# Nanobody variants against Arabidopsis thaliana S-protein homolog 4

Target, S-protein homolog 4: QVKPGSDLKWSTLKSVVTITNRLGDGSTLKLHCKSADDDLGLKILAPNGSWSFKFRPSIVPGVTLFFCHFTWPGQSKWFNIYDDDRDGVRMGIPCIYCIWDIGKYGPCRFSEIDDAFNICYDWNGNRRS

Starting nanobody binder, numbered sequentially along the chain: DVQLVESGGGLVQAGGSLRLSCAASGFTFSLYTMYWGRQAPGKGREWVSGITRSGDGTVYAKSVKGRFTISRDNAKNTLYLQMNNLKPEDTALYYCARDGFGIKDDDYWGQGTQVTVSS

All structures and binding outcomes described here were computed, not measured.

## 1. Lys104Tyr

Binder Lys104, in CDR3, only grazed target Asp38. The predicted outcome of Lys104Tyr was a loss of binding, so the starting sequence remained the working design. The variant could not be placed reliably on the target, which left no contacts to explain the loss.

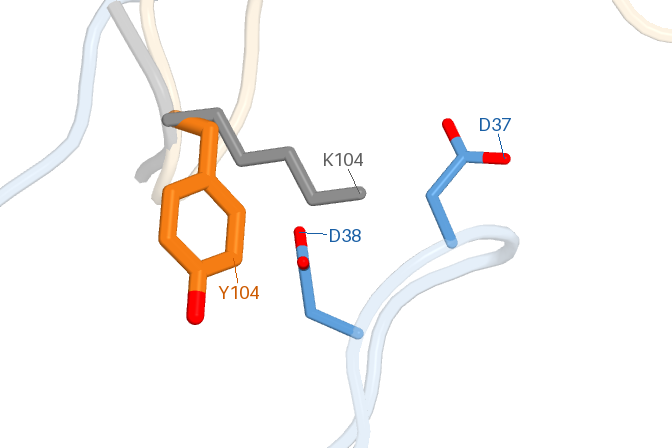
Lys104Tyr, with the old side chain in gray, the new one in orange, and target Asp37 and Asp38 in blue. Each close-up shows one of several predicted models, with close polar atoms joined by dashes; the text goes by what most predictions agree on, which may be fewer bonds.

## 2. Gly57Lys

Binder Gly57, in CDR2, had no consistent contact with the target. With Gly57Lys, the complex was predicted to be more stable, and the substitution was kept. The lysine lightly touched target Val60, Pro61, Gly62 and Asp85. Its length probably brought a positive charge within reach of that aspartate.

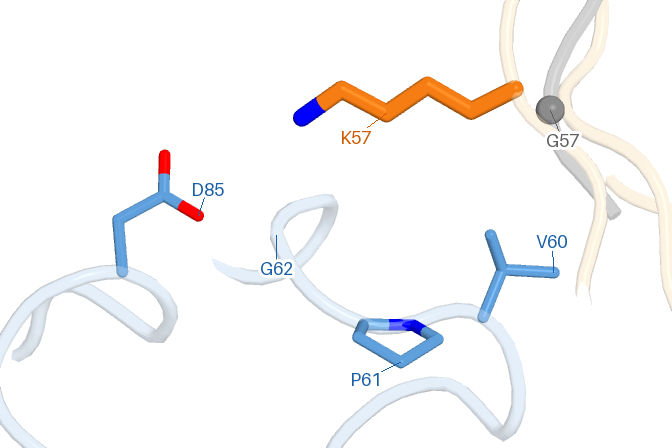
Gly57Lys with target Val60, Pro61, Gly62 and Asp85.

## 3. Asp99Glu

Binder Asp99, in CDR3, formed a salt bridge with target Arg56 and hydrogen bonds to target Ser58 and the Ile59 backbone. Against the working design, Asp99Glu was predicted to be equivalent, and it was not adopted. Glutamate preserved both hydrogen bonds but lost the salt bridge, suggesting that this charge pair was dispensable.

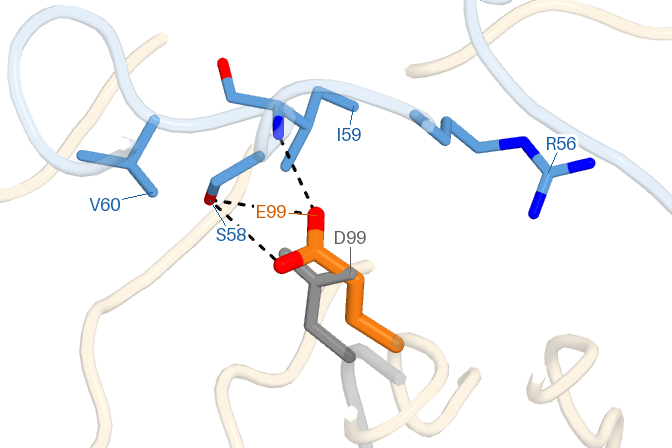
Asp99Glu with target Arg56, Ser58, Ile59 and Val60.

## 4. Thr52Trp

Binder Thr52, in CDR2, rested against target Val60. Thr52Trp brought a loss of predicted binding and was rejected. Tryptophan lay against target Val63 instead, the binder shifted, and binder Tyr35 and Val59 lost contact with target Trp10 and Val60, respectively. The large ring was probably too bulky for the original arrangement.

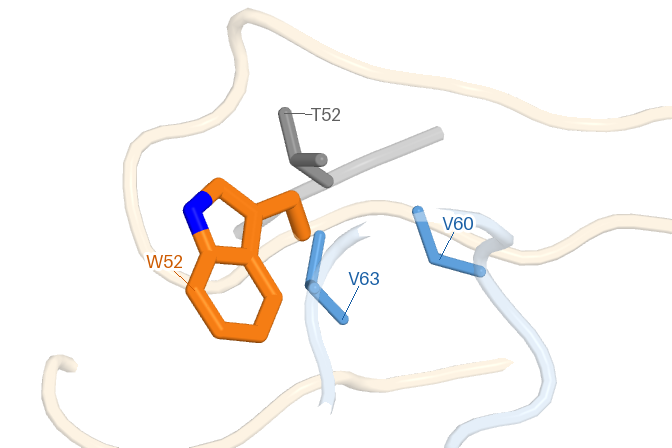
Thr52Trp with target Val60 and Val63.

## 5. Arg53Asn

Binder Arg53, in CDR2, formed a salt bridge with target Asp37. Once the binder acquired Arg53Asn, the modelled complex was less stable, so arginine stayed. Asparagine made no lasting contact with the target, presumably because a short, neutral side chain could neither reach the aspartate nor complement its charge.

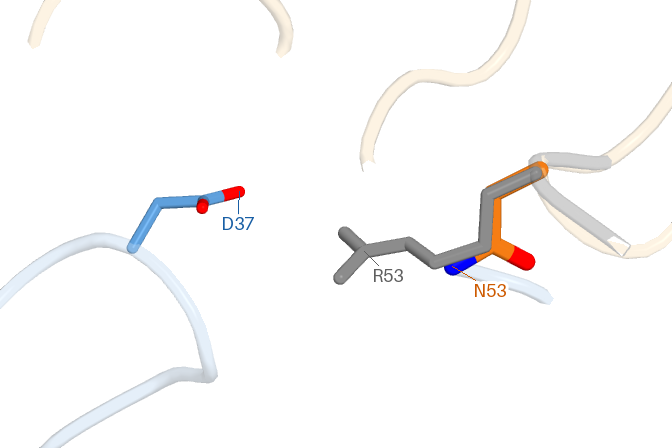
Arg53Asn with target Asp37.

## 6. Asp105Pro

Binder Asp105, in CDR3, formed salt bridges with target Lys9, Lys14 and Arg56, and its backbone hydrogen-bonded to Lys9. Asp105Pro matched the working design in predicted binding and was not carried forward. Proline retained only packing against target Arg56. Elsewhere, binder Lys57 gained a salt bridge with target Asp85 and a hydrogen bond to the target Pro61 backbone, which may have offset the losses.

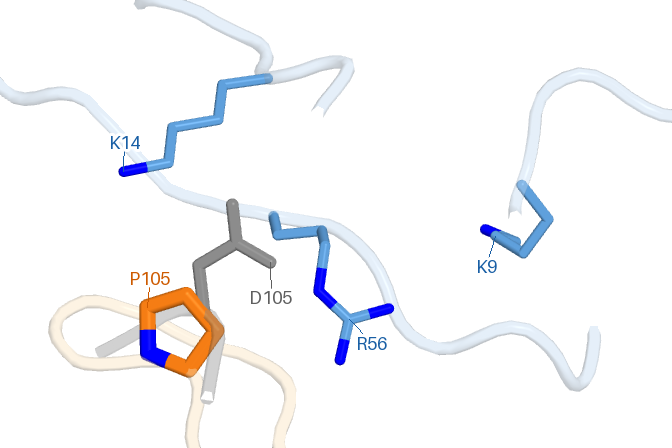
Asp105Pro with target Lys9, Lys14 and Arg56.

## 7. Ile103Gln

Binder Ile103, in CDR3, nestled against target Asp38, Leu40 and Phe66. The computed result of Ile103Gln was weaker binding, and isoleucine was retained. Glutamine hydrogen-bonded to the target Lys54 backbone but lost contact with Phe66 as the binder shifted. A polar amide was probably a poor partner for the hydrophobic leucine and phenylalanine.

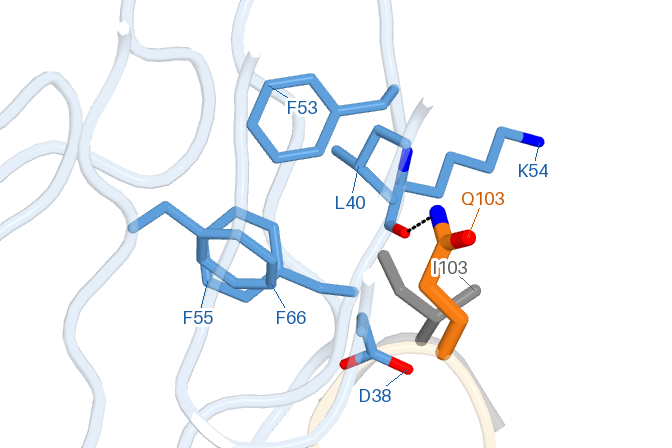
Ile103Gln with target Asp38, Leu40, Lys54 and Phe66.

## 8. Phe101Ser

Binder Phe101, in CDR3, lay against target Arg56, Ser58 and Val63. With Phe101Ser, the complex was predicted to be more stable, and the substitution joined Gly57Lys in the working design. Serine still touched target Arg56 and Ser58, while binder Tyr35 and Trp47 gained contacts with target Val60 and Pro61, respectively. The smaller side chain may have let this target loop settle against the binder, although binder Asp99 lost its salt bridge and its bond to target Ile59.

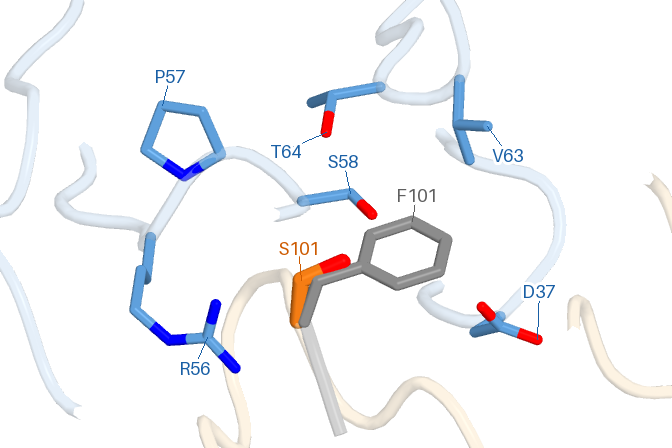
Phe101Ser with target Arg56, Ser58 and Val63.

## 9. Asp99Tyr

Binder Asp99 now hydrogen-bonded only to target Ser58. Compared with the working design, Asp99Tyr was predicted to bind worse and was discarded. Tyrosine hydrogen-bonded to target Arg56 and the backbones of Ser11, Pro57 and Ile59, but the binder moved, and its Tyr35 separated from target Trp10 and Ile59. Accommodating the ring apparently cost more than the new bonds supplied.

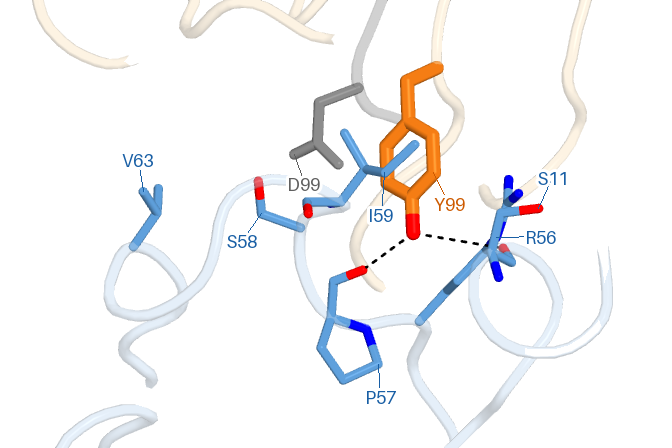
Asp99Tyr with target Ser11, Arg56, Pro57, Ser58 and Ile59.

## 10. Asp99Gln

Asp99Gln replaced the same binder aspartate, the partner of target Ser58, with a neutral amide. The outcome was no real change in predicted binding, and aspartate stayed. In a shifted complex, glutamine hydrogen-bonded to target Thr12 and the backbones of Pro57 and Ile59. Taken with glutamate and tyrosine, this suggested that the position suited a polar side chain of modest bulk, whether acidic or neutral.

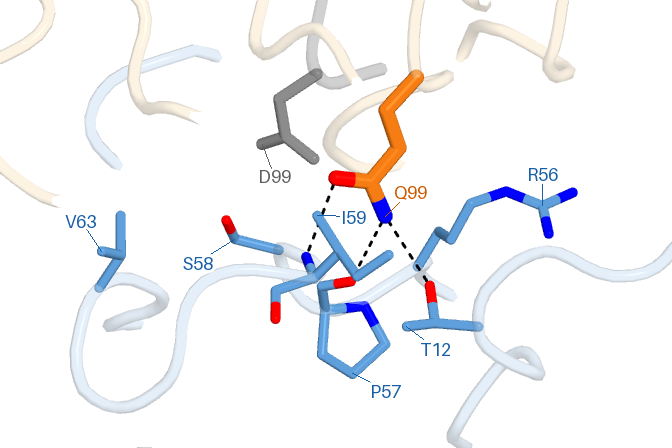
Asp99Gln with target Thr12, Pro57, Ser58 and Ile59.

## 11. Asp107Gln

Binder Asp107, in CDR3, formed a salt bridge with target Arg56. With Asp107Gln, the modelled complex became less stable, and the variant was dropped. Glutamine merely brushed target Leu8 and Trp10, and the binder changed position. The lost charge pair had probably helped hold CDR3 against the target.

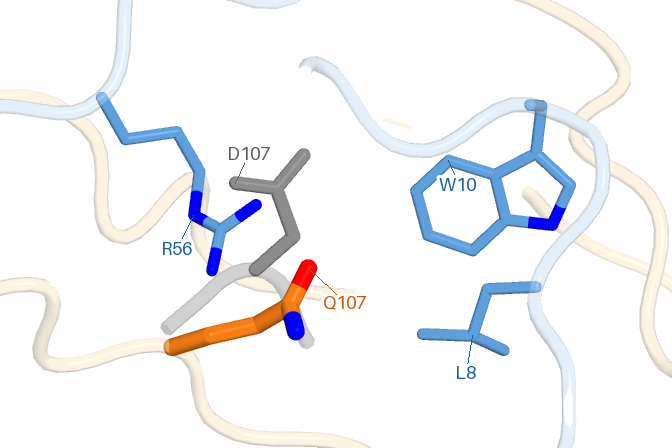
Asp107Gln with target Leu8, Trp10 and Arg56.

## 12. Ile103Val

Binder Ile103 contacted target Asp38, Leu40 and Phe66, with a hydrogen bond from its backbone to Asp38. Ile103Val was predicted to bind about as well as the working design, which stayed unchanged. Valine preserved all these interactions, so a branched aliphatic side chain one carbon smaller appeared sufficient for this patch.

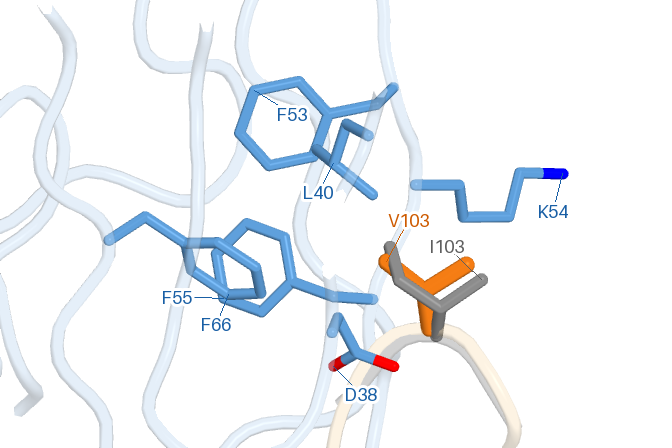
Ile103Val with target Asp38, Leu40 and Phe66.

## 13. Asp105Gln

In this working design, binder Asp105 formed salt bridges with target Lys14 and Arg56. Asp105Gln produced a large loss of predicted binding and was rejected. Glutamine made neither bridge and scarcely reached target Arg56. Lost charge alone could not explain the result, because neutral proline had been tolerated before Phe101Ser was adopted. Proline's rigidity or the accompanying contacts of binder Lys57 may have provided compensation that this variant lacked.

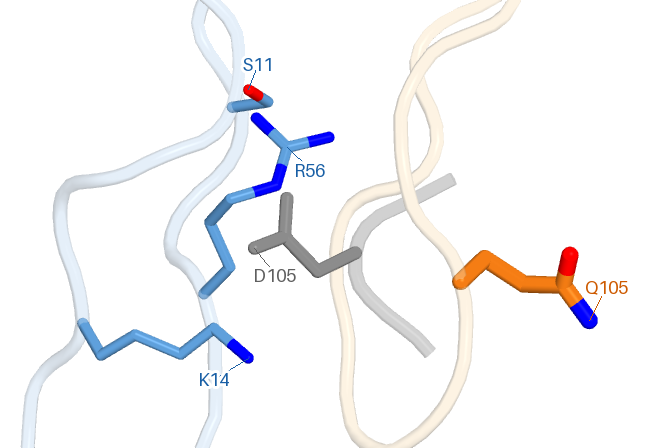
Asp105Gln with target Ser11, Lys14 and Arg56.

## 14. Ile103Tyr

Ile103Tyr placed an aromatic ring where the binder's isoleucine met target Asp38, Leu40 and Phe66. The resulting complex was predicted to be less stable, so isoleucine remained. Tyrosine touched the same residues, but its backbone made no hydrogen bond to target Asp38, and binder Tyr35 lost contact with target Ile59 and Val60. The site seemed to favor compactness as well as hydrophobicity.

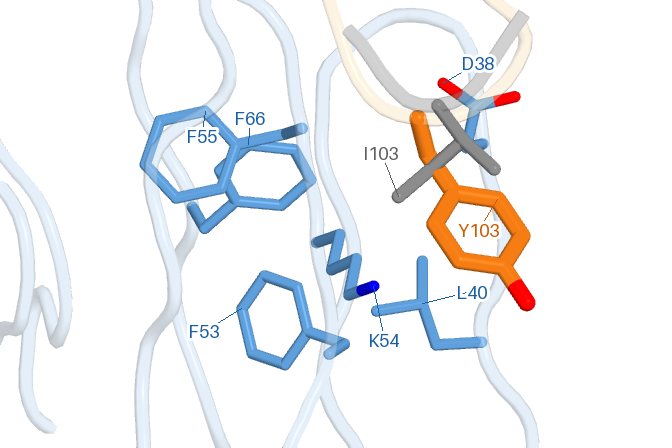
Ile103Tyr with target Asp38, Leu40 and Phe66.

## 15. Gly102Asn

Binder Gly102, in CDR3, shared a backbone-to-backbone hydrogen bond with target Arg56. Relative to the working design, Gly102Asn had poorer predicted binding and was set aside. Asparagine kept that bond and added contacts with target Thr64 and Phe66, but the binder shifted and its Arg53 lost the salt bridge with target Asp37. Glycine probably allowed a close fit that a side chain disturbed.

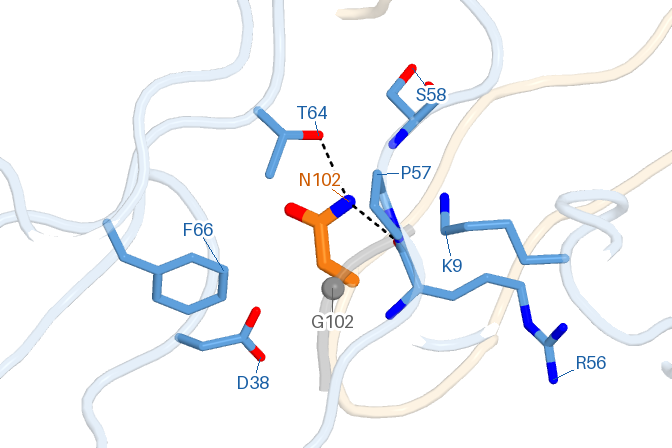
Gly102Asn with target Arg56, Thr64 and Phe66.

## 16. Lys57His

Binder Lys57 now hydrogen-bonded to the target Gly62 backbone and formed a salt bridge with target Asp85. The predicted outcome of Lys57His was a large loss of binding, so lysine was kept. No dependable structure of the complex emerged. Histidine, shorter and mostly uncharged, would plausibly struggle to reproduce those interactions, but there were no contacts to confirm this.

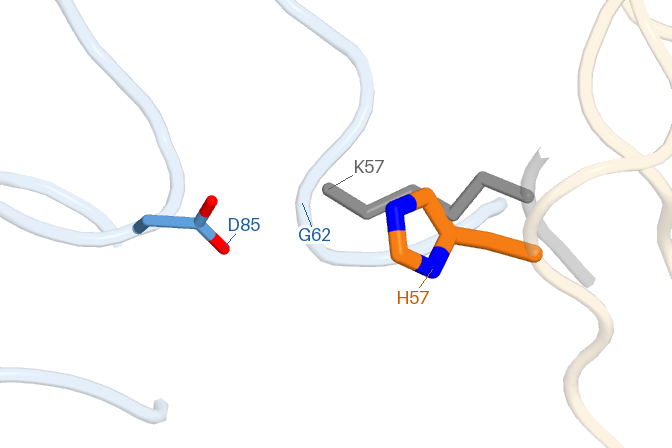
Lys57His with target Gly62 and Asp85.

## 17. Tyr108Trp

Binder Tyr108, in CDR3, leaned on target Lys3 and Pro4. With Tyr108Trp, the complex was expected to be about as stable as before, and tyrosine stayed. Tryptophan touched only target Lys3, while contacts elsewhere were both gained and lost. The larger ring apparently offered no net advantage beside the target's amino terminus.

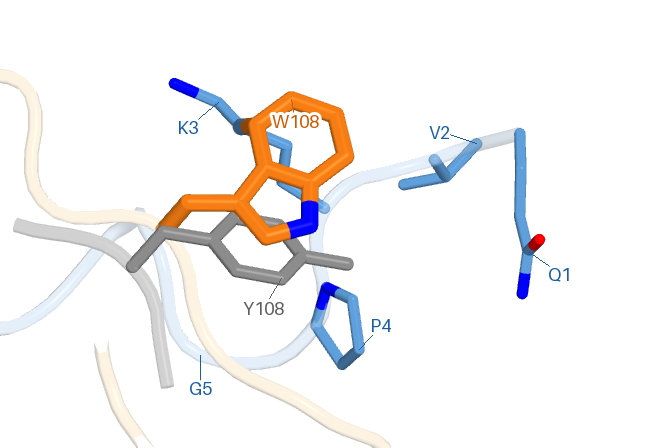
Tyr108Trp with target Gln1, Val2, Lys3, Pro4 and Gly5.

## 18. Thr52Asp

Binder Thr52 now made only glancing contact with target Val63. Against the working design, Thr52Asp was predicted to bind better, and it was adopted. Aspartate only skimmed target Val60 and Val63, so its own contacts did not explain the gain. The effect may have been indirect, since binder Val59 gained contact with target Pro61 and binder Asp99 recovered its salt bridge with target Arg56.

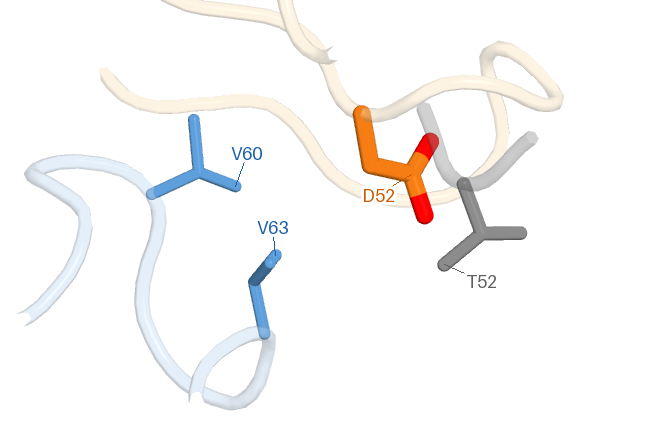
Thr52Asp with target Val60 and Val63.

## 19. Asp52Ser

Binder Asp52 sat at the edge of target Val60 and Val63. Asp52Ser gave no real change in computed binding, and aspartate was retained. Serine made the same faint contacts, suggesting that the advantage over threonine did not require a negative charge.

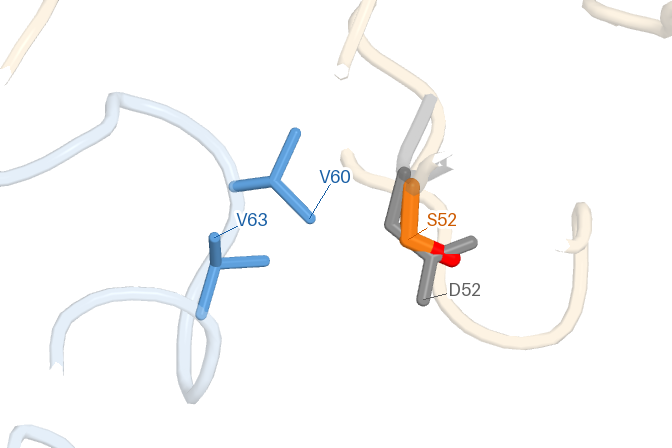
Asp52Ser with target Val60 and Val63.

## The resulting design and what the target favored

The best design overall combined Thr52Asp/Gly57Lys/Phe101Ser: DVQLVESGGGLVQAGGSLRLSCAASGFTFSLYTMYWGRQAPGKGREWVSGIDRSGDKTVYAKSVKGRFTISRDNAKNTLYLQMNNLKPEDTALYYCARDGSGIKDDDYWGQGTQVTVSS

It was predicted to bind far better than the starting nanobody, with moderate confidence in the modelled interface.

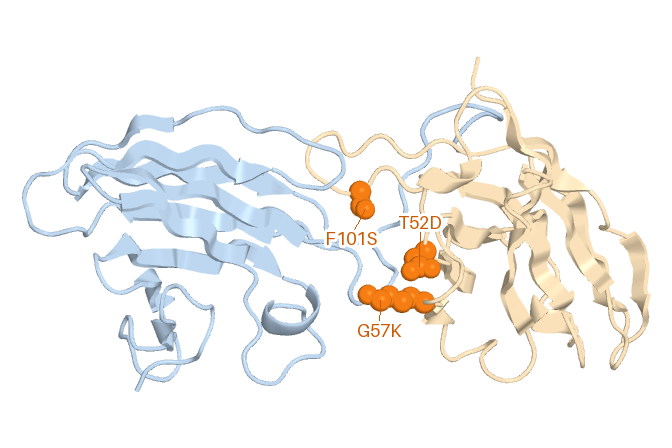
The whole final complex, with the target in pale blue, the binder in pale orange and side chains that differ from the start as orange spheres.

The predictions favored a CDR3 fitted closely around target Arg56. On the binder, this meant small Ser101, glycine at 102, and aspartates at 105 and 107 facing the target's basic residues, although proline was tolerated at 105 in an earlier design. Position 103 called for isoleucine or valine against target Leu40 and Phe66, while position 99 accepted aspartate, glutamate or glutamine.

In CDR2, the predictions favored long, positive side chains, with Lys57 near target Gly62 and Asp85, and Arg53 near target Asp37, although neither salt bridge persisted in the final model. Aspartate or serine suited binder position 52. Binder Thr33, Tyr35, Arg45, Trp47, Val59 and Trp109 supplied packing against target Leu8, Trp10 and Ile59 through Pro61, but were never varied.

The changes to avoid in the binder were large aromatic rings at 52, 99, 103 and 104, glutamine at 103, 105 or 107, asparagine at 53 or 102, and histidine at 57. Extra local contacts did not improve predicted binding when they came with a shift of the whole binder.